Target, the restriction alleviation protein of the Lar family: MKPMMNDDGLLECPFCGGISAYKDYCHHRSMHNVACGDCGCGTDEWLYEEGAVKSWNTRNGHLYTADDYKQDAVERANGL

Starting antibody Fv, with its heavy chain (HC) and light chain (LC) each numbered sequentially: VH: EVQLVESGGVLVKPGGSLKLSCAASGFTFDTSIMSWVRQTPEKRLEWVATILMDAIYQYYTDDVKGRFTVSRDNARNNLFLQMSHLRSEDTGIYYCSRFEPGIGFDFWGRGTTLTVSS VL: DIQMTQSPTSLSVSVGETVTITCRISENVGGYVAWYQQKEGKSPQLLVYAASNLADGVPSRFSGSGSGTQYSLKINSLQSEDFGNYYCQHYFHYPFTFGGGTKVEIK

The predicted pose of the binder on its target:
Amino acid sequence: MKPMMNDDGLLECPFCGGISAYKDYCHHRSMHNVACGDCGCGTDEWLYEEGAVKSWNTRNGHLYTADDYKQDAVERANGL
Amino acid sequence: EVQLVESGGVLVKPGGSLKLSCAASGFTFDTSIMSWVRQTPEKRLEWVATILMDAIYQYYTDDVKGRFTVSRDNARNNLFLQMSHLRSEDTGIYYCSRFEPGIGFDFWGRGTTLTVSS
Amino acid sequence: DIQMTQSPTSLSVSVGETVTITCRISENVGGYVAWYQQKEGKSPQLLVYAASNLADGVPSRFSGSGSGTQYSLKINSLQSEDFGNYYCQHYFHYPFTFGGGTKVEIK
């Protein structure tokens, strides 16, 4: 069963299950991470937003992308 | 025109210390991430150190941690590499380079040669 | 550390030939791969960044490609000024590492 993905393209939190994950940036370190807005769980810091997003969206070695959720969006638009 | 000019490379005995300098011009130095990259006699390229624009954060390759310190003077557009406990394996050409996220090492200096030998 | 295995180590070729250099990487680096050219007695110069973007002033006979863990640099119709050493490099996260280099020399 695939995890839920929020409107920002970020999976549900692997710790608490919340869908409030967000992209963050530290101006001091010029580094990116992804964190859960509910419990504060987050990725390590990455030079690029892409690295942080991929780190967050990988579960058990599988990277989830927007393509994995395209059919869900089509079914929702068609009232299924 | 971007220019990066390294200096200070000389012959040093093992265990010695040396400070390399890099004079920068032609770009906004104080908003640029700066790095040192070295080239061994075997022509291998090795990243050595990177310093962020405000000089608070530095990153080093494992081989040089505790021996090398990268620093910068943003008022004078200078980058520095303080080296101590030098080894023969530190022998090479040391390049000053600008690191641009998303691009890589987009400008390189001419290099300064360090030789560590008895 | 991310290991970068560059092949071939050397090439002996004639002007006008097409050259392909490959960089195999121990993990996915998200396309944050650069290629550098170093001519004899000179410092390295950026050729390609982000896998496939030509740096300013680089002739169109150069091209970069690849994704994930495998990247290539291609030189179409090699010119006499193209002889030298070529290096791949990732800049995805610290530490940054380079490939071992490829020497391209006159046959």
């Amino acid at each position: 069963m695939k995890p839920m993905m929020n409107d920002d393209g970020l999976l549900e939190c692997p710790f608490c299950g919340g869908i409030s994950a967000y992209k963050d940036y530290c101006h001091h370190r010029s580094m990116h991470n992804v964190a859960c807005g509910d419990c504060g769980c987050g990725t390590d810091e990455w030079l690029y937003e892409e690295g942080a997003v991929k780190s967050w969206n990988t579960r058990n070695g599988h990277l989830y992308t927007a393509d994995d959720y395209k059919q869900d969006a089509v079914e929702r638009a068609n009232g299924l | 025109e971007v220019q990066l000019v390294e200096s200070g490379g000389v012959l040093v005995k093992p265990g010695g210390s040396l400070k390399l300098s890099c004079a920068a011009s032609g770009f906004t130095f104080d908003t640029s991430i700066m790095s040192w990259v070295r080239q061994t006699p075997e022509k291998r390229l090795e990243w050595v150190a990177t310093i962020l624009m405000d000089a608070i954060y530095q990153y080093y390759t494992d081989d040089v941690k505790g021996r090398f310190t990268v620093s910068r003077d943003n008022a004078r557009n200078n980058l520095f590499l303080q080296m101590s406990h030098l080894r023969s394996e530190d022998t090479g050409i040391y390049y000053c380079s600008r690191f641009e996220p998303g691009i890589g090492f987009d400008f390189w200096g001419r290099g300064t040669t360090l030789t560590v030998s008895s | 550390d991310i290991q970068m295995t560059q092949s071939p180590t050397s090439l002996s070729v004639s002007v006008g030939e097409t050259v392909t250099i490959t960089c195999r990487i121990s993990e996915n680096v998200g396309g944050y791969v650069a290629w550098y050219q170093q001519k004899e007695g000179k410092s390295p110069q950026l050729l390609v960044y982000a896998a496939s973007n030509l740096a300013d002033g680089v002739p169109s006979r150069f091209s970069g490609s690849g994704s994930g863990t495998q990247y290539s640099l291609k030189i179409n119709s090699l010119q006499s000024e193209d002889f030298g050493n070529y290096y791949c490099q990732h800049y995805f996260h610290y530490p940054f590492t380079f490939g071992g280099g490829t020497k391209v020399e006159i046959k």

Every structure and every effect on binding described here comes from computation, not experiment.

Judge the LC Y32G variant: does predicted binding to the target drop?

Result: Yes, it drops. The change strips an aromatic ring from CDR-L1 and leaves a more flexible backbone. Neither the starting design nor the variant settles into a reliable position on the target, so no particular contact can be blamed. The starting design remains the parent, the design on which the next variant is built.

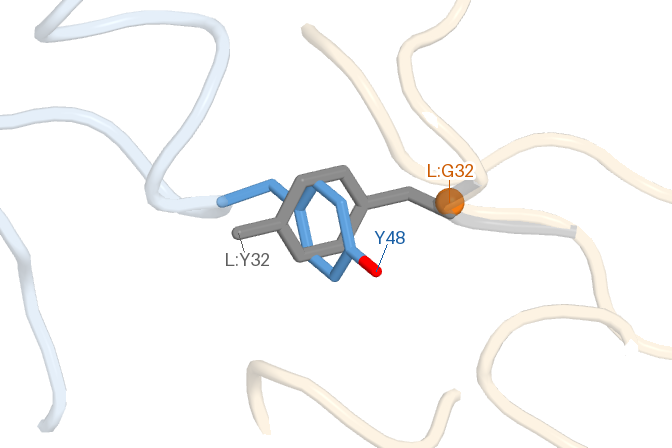
LC Y32G near target Y48, with the old binder laid onto the new pose; old side chains are gray, new ones orange and target residues blue. In every panel, a dashed line is a polar contact in that particular model; the discussion ignores those that don't recur across predictions.

Gain, loss or no change from HC L52V/Y57G together with LC Y32A/Y91R?

Result: A predicted loss. Two side chains shrink in CDR-H2 and one in CDR-L1, while CDR-L3 trades a ring for a positive charge. Removing three tyrosines may cost useful packing surface, but the binding geometry is still uncertain and the four effects cannot be separated. None is kept.

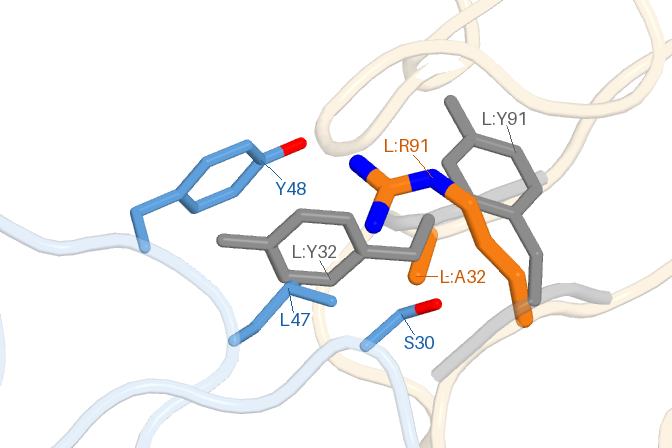
LC Y91R and Y32A with target S30, L47 and Y48, the old binder laid onto the new pose.

Should I prioritize HC M53H/Y57W with LC G30K/F92Y when choosing which binders to make?

Result: No, deprioritize it; predicted binding falls. This variant puts bulkier rings into CDR-H2, a lysine into CDR-L1 and a hydroxyl into CDR-L3. It yields no dependable model of the complex, so the cause is unclear and the parent stays.

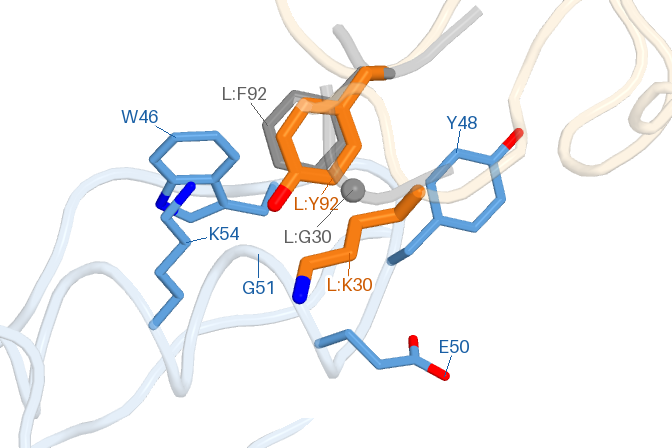
LC F92Y and G30K with target W46, Y48, E50, G51 and K54.

Give a verdict on LC Y91R alone: tighter, looser or the same binding?

Result: Looser, by prediction. The CDR-L3 arginine is now unfavorable without any accompanying change. A flexible, charged side chain may support the loop less well than a ring, though there are no trustworthy contacts to confirm this. The tyrosine stays.

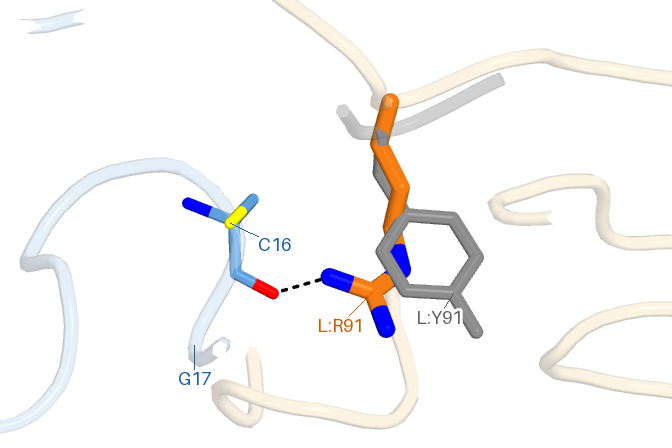
LC Y91R with target C16 and G17, the old binder laid onto the new pose.

Classify the effect of LC Y32R on interface affinity: enhancing, neutral or detrimental?

Result: Predicted to be detrimental, and the change is dropped. The placement on the target remains unresolved. Since both tiny glycine and long arginine fall short of tyrosine here, this CDR-L1 position may need the ring itself and not simply bulk.

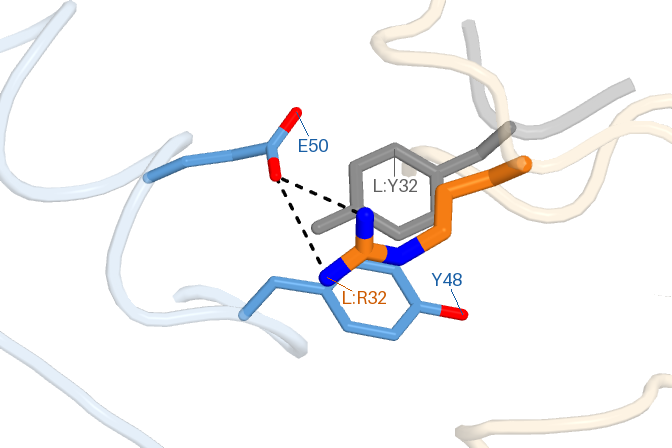
LC Y32R with target Y48 and E50.

If LC Y94D went into the binder, would the complex with the target be more or less stable?

Result: Less stable, as modelled. A broad aromatic side chain in CDR-L3 becomes a short acidic one, which is costly to bury. With no convincing arrangement before or after, that explanation is only a possibility. The parent is unchanged.

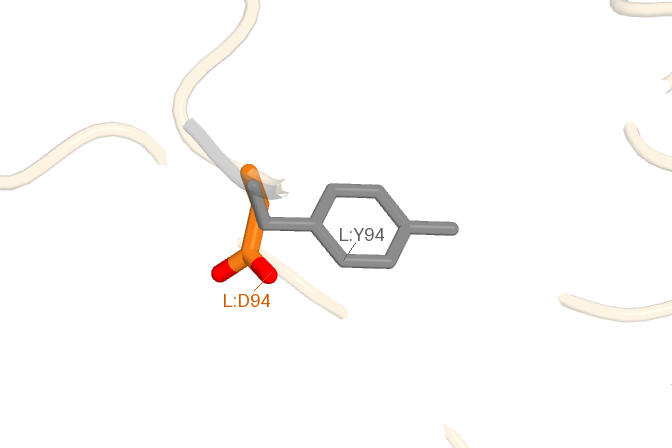
LC Y94D, with the old binder laid onto the new pose and no target residue near enough to draw.

Judge the HC I56S variant: does predicted binding drop?

Result: No, it climbs. Where the parent had no well-defined interface, the variant has one. In CDR-H2, HC S56 rests against target H28, hydrogen-bonds to it through its own backbone, and makes another hydrogen bond to the histidine's backbone. A small polar residue plausibly fits this target loop better than a branched, greasy isoleucine. The variant becomes the parent.

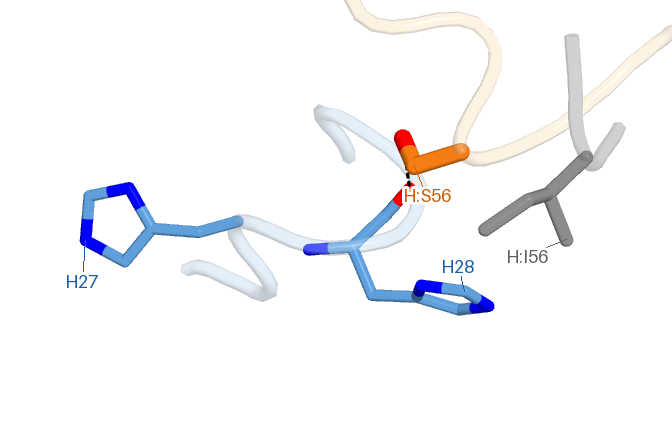
HC I56S with target H27 and H28.

Gain, loss or no change from LC H93N?

Result: A predicted gain. The CDR-L3 histidine only grazes target W46, whereas asparagine packs against it and hydrogen-bonds to the backbone of target E45 and L47. An amide can both donate and accept hydrogen bonds, which probably suits this stretch of exposed main chain. LC Y94 also gains packing with target M31, while HC S56 loses its packing with target H28. The change is carried forward alongside HC I56S.

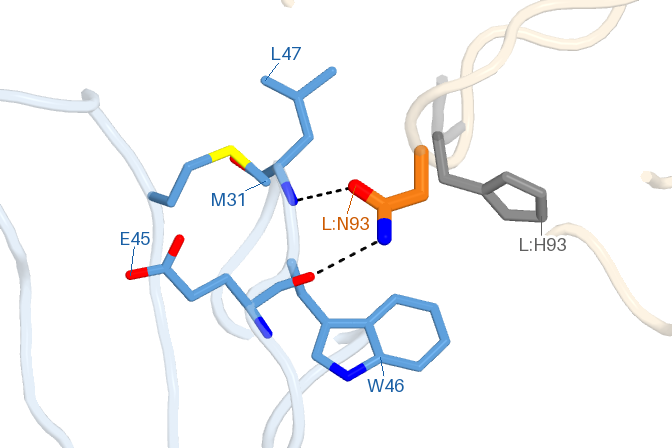
LC H93N with target M31, E45, W46 and L47.

Should I prioritize LC Y94M?

Result: No, deprioritize it; predicted binding falls sharply. In the parent, this CDR-L3 tyrosine lies against both target M31 and L47. Methionine loses the first and only brushes the second. Hydrophobic character alone seems insufficient, perhaps because a flat, rigid ring is needed to span the two side chains.

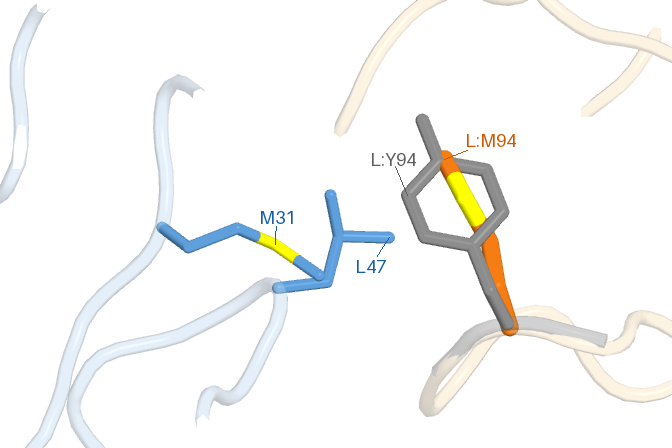
LC Y94M with target M31 and L47.

Give a verdict on LC Y94I: tighter, looser or the same?

Result: Looser in the prediction, though less severely than with methionine. Isoleucine keeps only a faint contact with target M31 and none with L47. Neither aliphatic replacement bridges the pair, which supports the idea that the ring's shape and reach matter. The parent keeps its tyrosine.

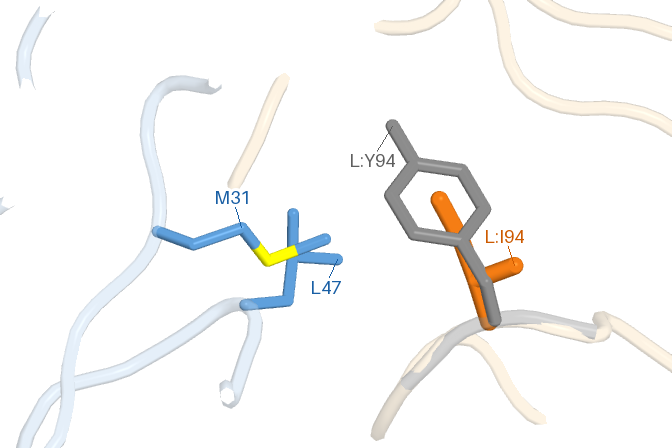
LC Y94I with target M31 and L47.

Classify HC Y57F/Y59W/F99W with LC Y94A: enhancing, neutral or detrimental to affinity?

Result: Strongly detrimental, as computed. All four original residues touch the target. In CDR-H2, HC Y57 packs against target R29, while HC Y59 hydrogen-bonds to the R29 backbone and packs against target M31. HC F99 in CDR-H3 meets target L47, and LC Y94 covers both M31 and L47. The variant no longer docks reliably and is set aside. Losing the LC Y94 ring is a reasonable suspect, but the removed hydroxyls and larger HC rings could also contribute.

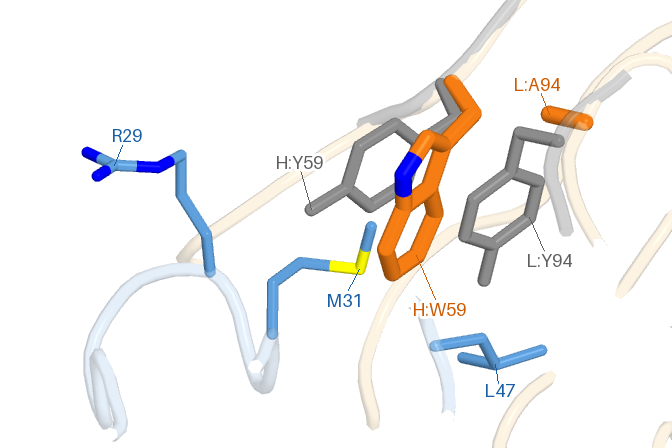
HC Y59W and LC Y94A with target R29, M31 and L47, the variant laid onto the earlier design's pose.

If LC V33L went into the binder, would the complex be more or less stable?

Result: About equally stable, by prediction. Neither valine nor leucine at this CDR-L1 position makes lasting contact with the target, so a conservative swap probably leaves the interface much as it was. It is not carried forward.

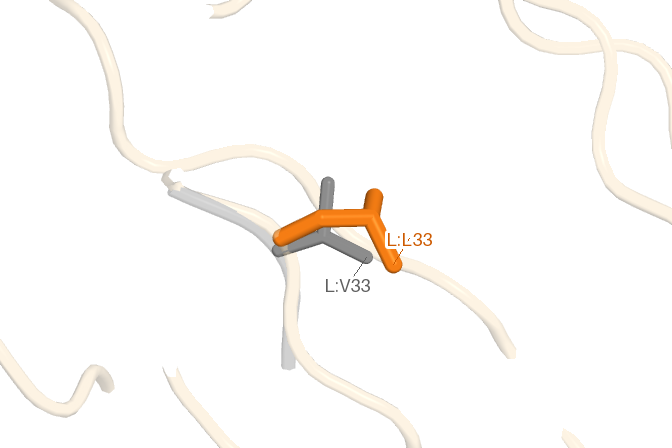
LC V33L, with no target residue near enough to draw.

Judge the HC Y57R variant: does predicted binding drop?

Result: Yes, it drops steeply. The parent's CDR-H2 tyrosine packs against target R29, and with arginine in its place the complex loses its defined arrangement. An aromatic face is a good partner for an arginine side chain, whereas a second positive charge may repel it. The parent stands.

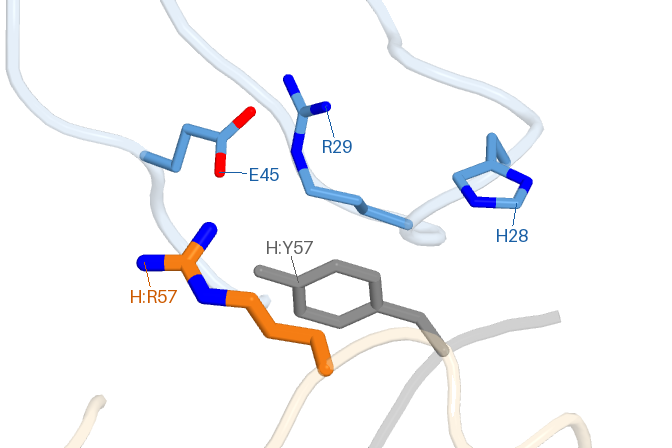
HC Y57R with target H28, R29 and E45.

Gain, loss or no change from HC I103K with LC V29I/G30L/S52D?

Result: A predicted gain. In CDR-L1, LC G30 scarcely reaches target E50 and K54, but leucine packs against both, presumably along the nonpolar stems of these helix residues. LC N28 gains packing with target K54 and LC Y32 with target E50, although HC G102 loses a backbone hydrogen bond to target Y48.

The other changed positions, HC 103 in CDR-H3, LC 29 in CDR-L1 and LC 52 in CDR-L2, have no persistent target contact before or after. The leucine offers the most visible explanation, but it is not tested alone and the others may act indirectly. All four pass into the new parent.

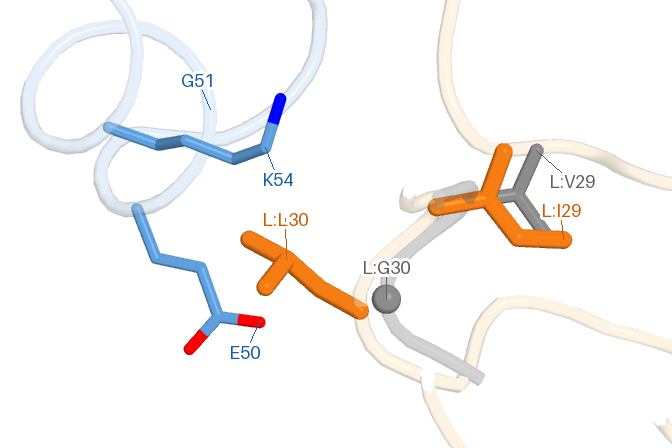
LC G30L and V29I with target E50, G51 and K54.

Should I prioritize HC A55G?

Result: No particular reason; predicted binding is about the same. This CDR-H2 position has no stable target contact with either residue. Neighboring HC S56 loses both hydrogen bonds to target H28, perhaps because glycine loosens the loop. The contacts do not explain why that costs so little, and they caution against treating those bonds as essential. The change is not kept.

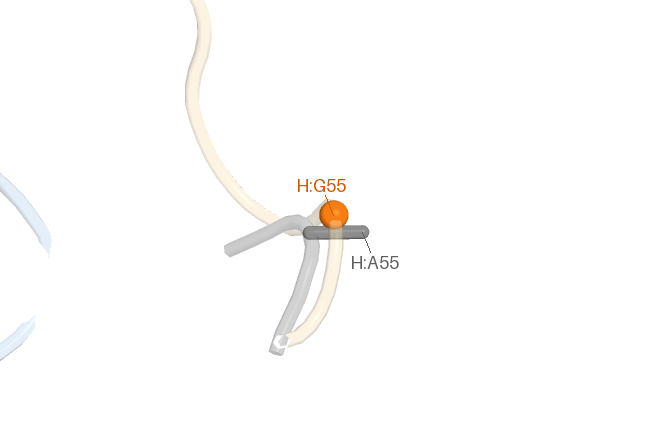
HC A55G, with no target residue near enough to draw.

The best design overall carries HC I56S/I103K and LC V29I/G30L/S52D/H93N. It is predicted to bind far better than the starting design, with moderate confidence in its modelled interface.

Final sequence: VH: EVQLVESGGVLVKPGGSLKLSCAASGFTFDTSIMSWVRQTPEKRLEWVATILMDASYQYYTDDVKGRFTVSRDNARNNLFLQMSHLRSEDTGIYYCSRFEPGKGFDFWGRGTTLTVSS VL: DIQMTQSPTSLSVSVGETVTITCRISENILGYVAWYQQKEGKSPQLLVYAADNLADGVPSRFSGSGSGTQYSLKINSLQSEDFGNYYCQHYFNYPFTFGGGTKVEIK

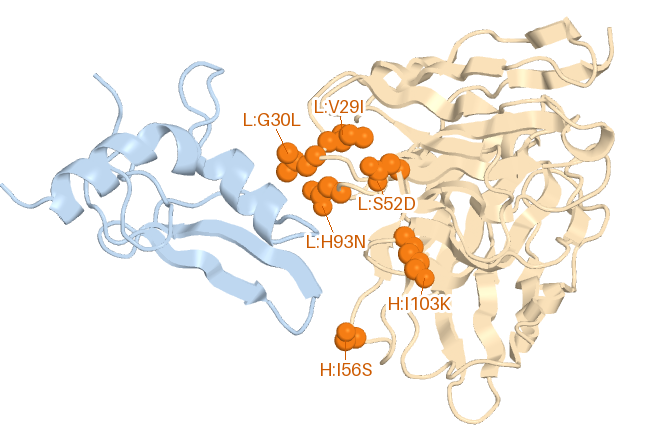
The final complex, with the target pale blue, the binder pale orange and side chains that differ from the start as orange spheres.

The predictions favor a binder that covers three parts of this target. Along target H28 to M31, they favor a small polar residue at HC 56 and tyrosines at HC 57 and 59, with HC L52 packing against target R29 and S30.

Along target E45 to Y48, they favor an amide at LC 93 to pair with the backbone, and a tyrosine at LC 94 to bridge target L47 and M31. HC F99 and LC F96 add rings around target L47, LC F92 meets target W46 and G51, and the backbone of LC Y91 hydrogen-bonds to target Y48.

At the target helix, they favor a tyrosine at LC 32, which packs against target Y48 and E50 and hydrogen-bonds to E50. LC N28 lies against target K54, and a leucine at LC 30 covers E50 and K54, though its benefit is seen only alongside other changes.

The predictions argue most strongly against arginine at HC 57 and against giving up the ring at LC 94. They also disfavor glycine or arginine at LC 32 and arginine at LC 91, although those results come from complexes of uncertain geometry.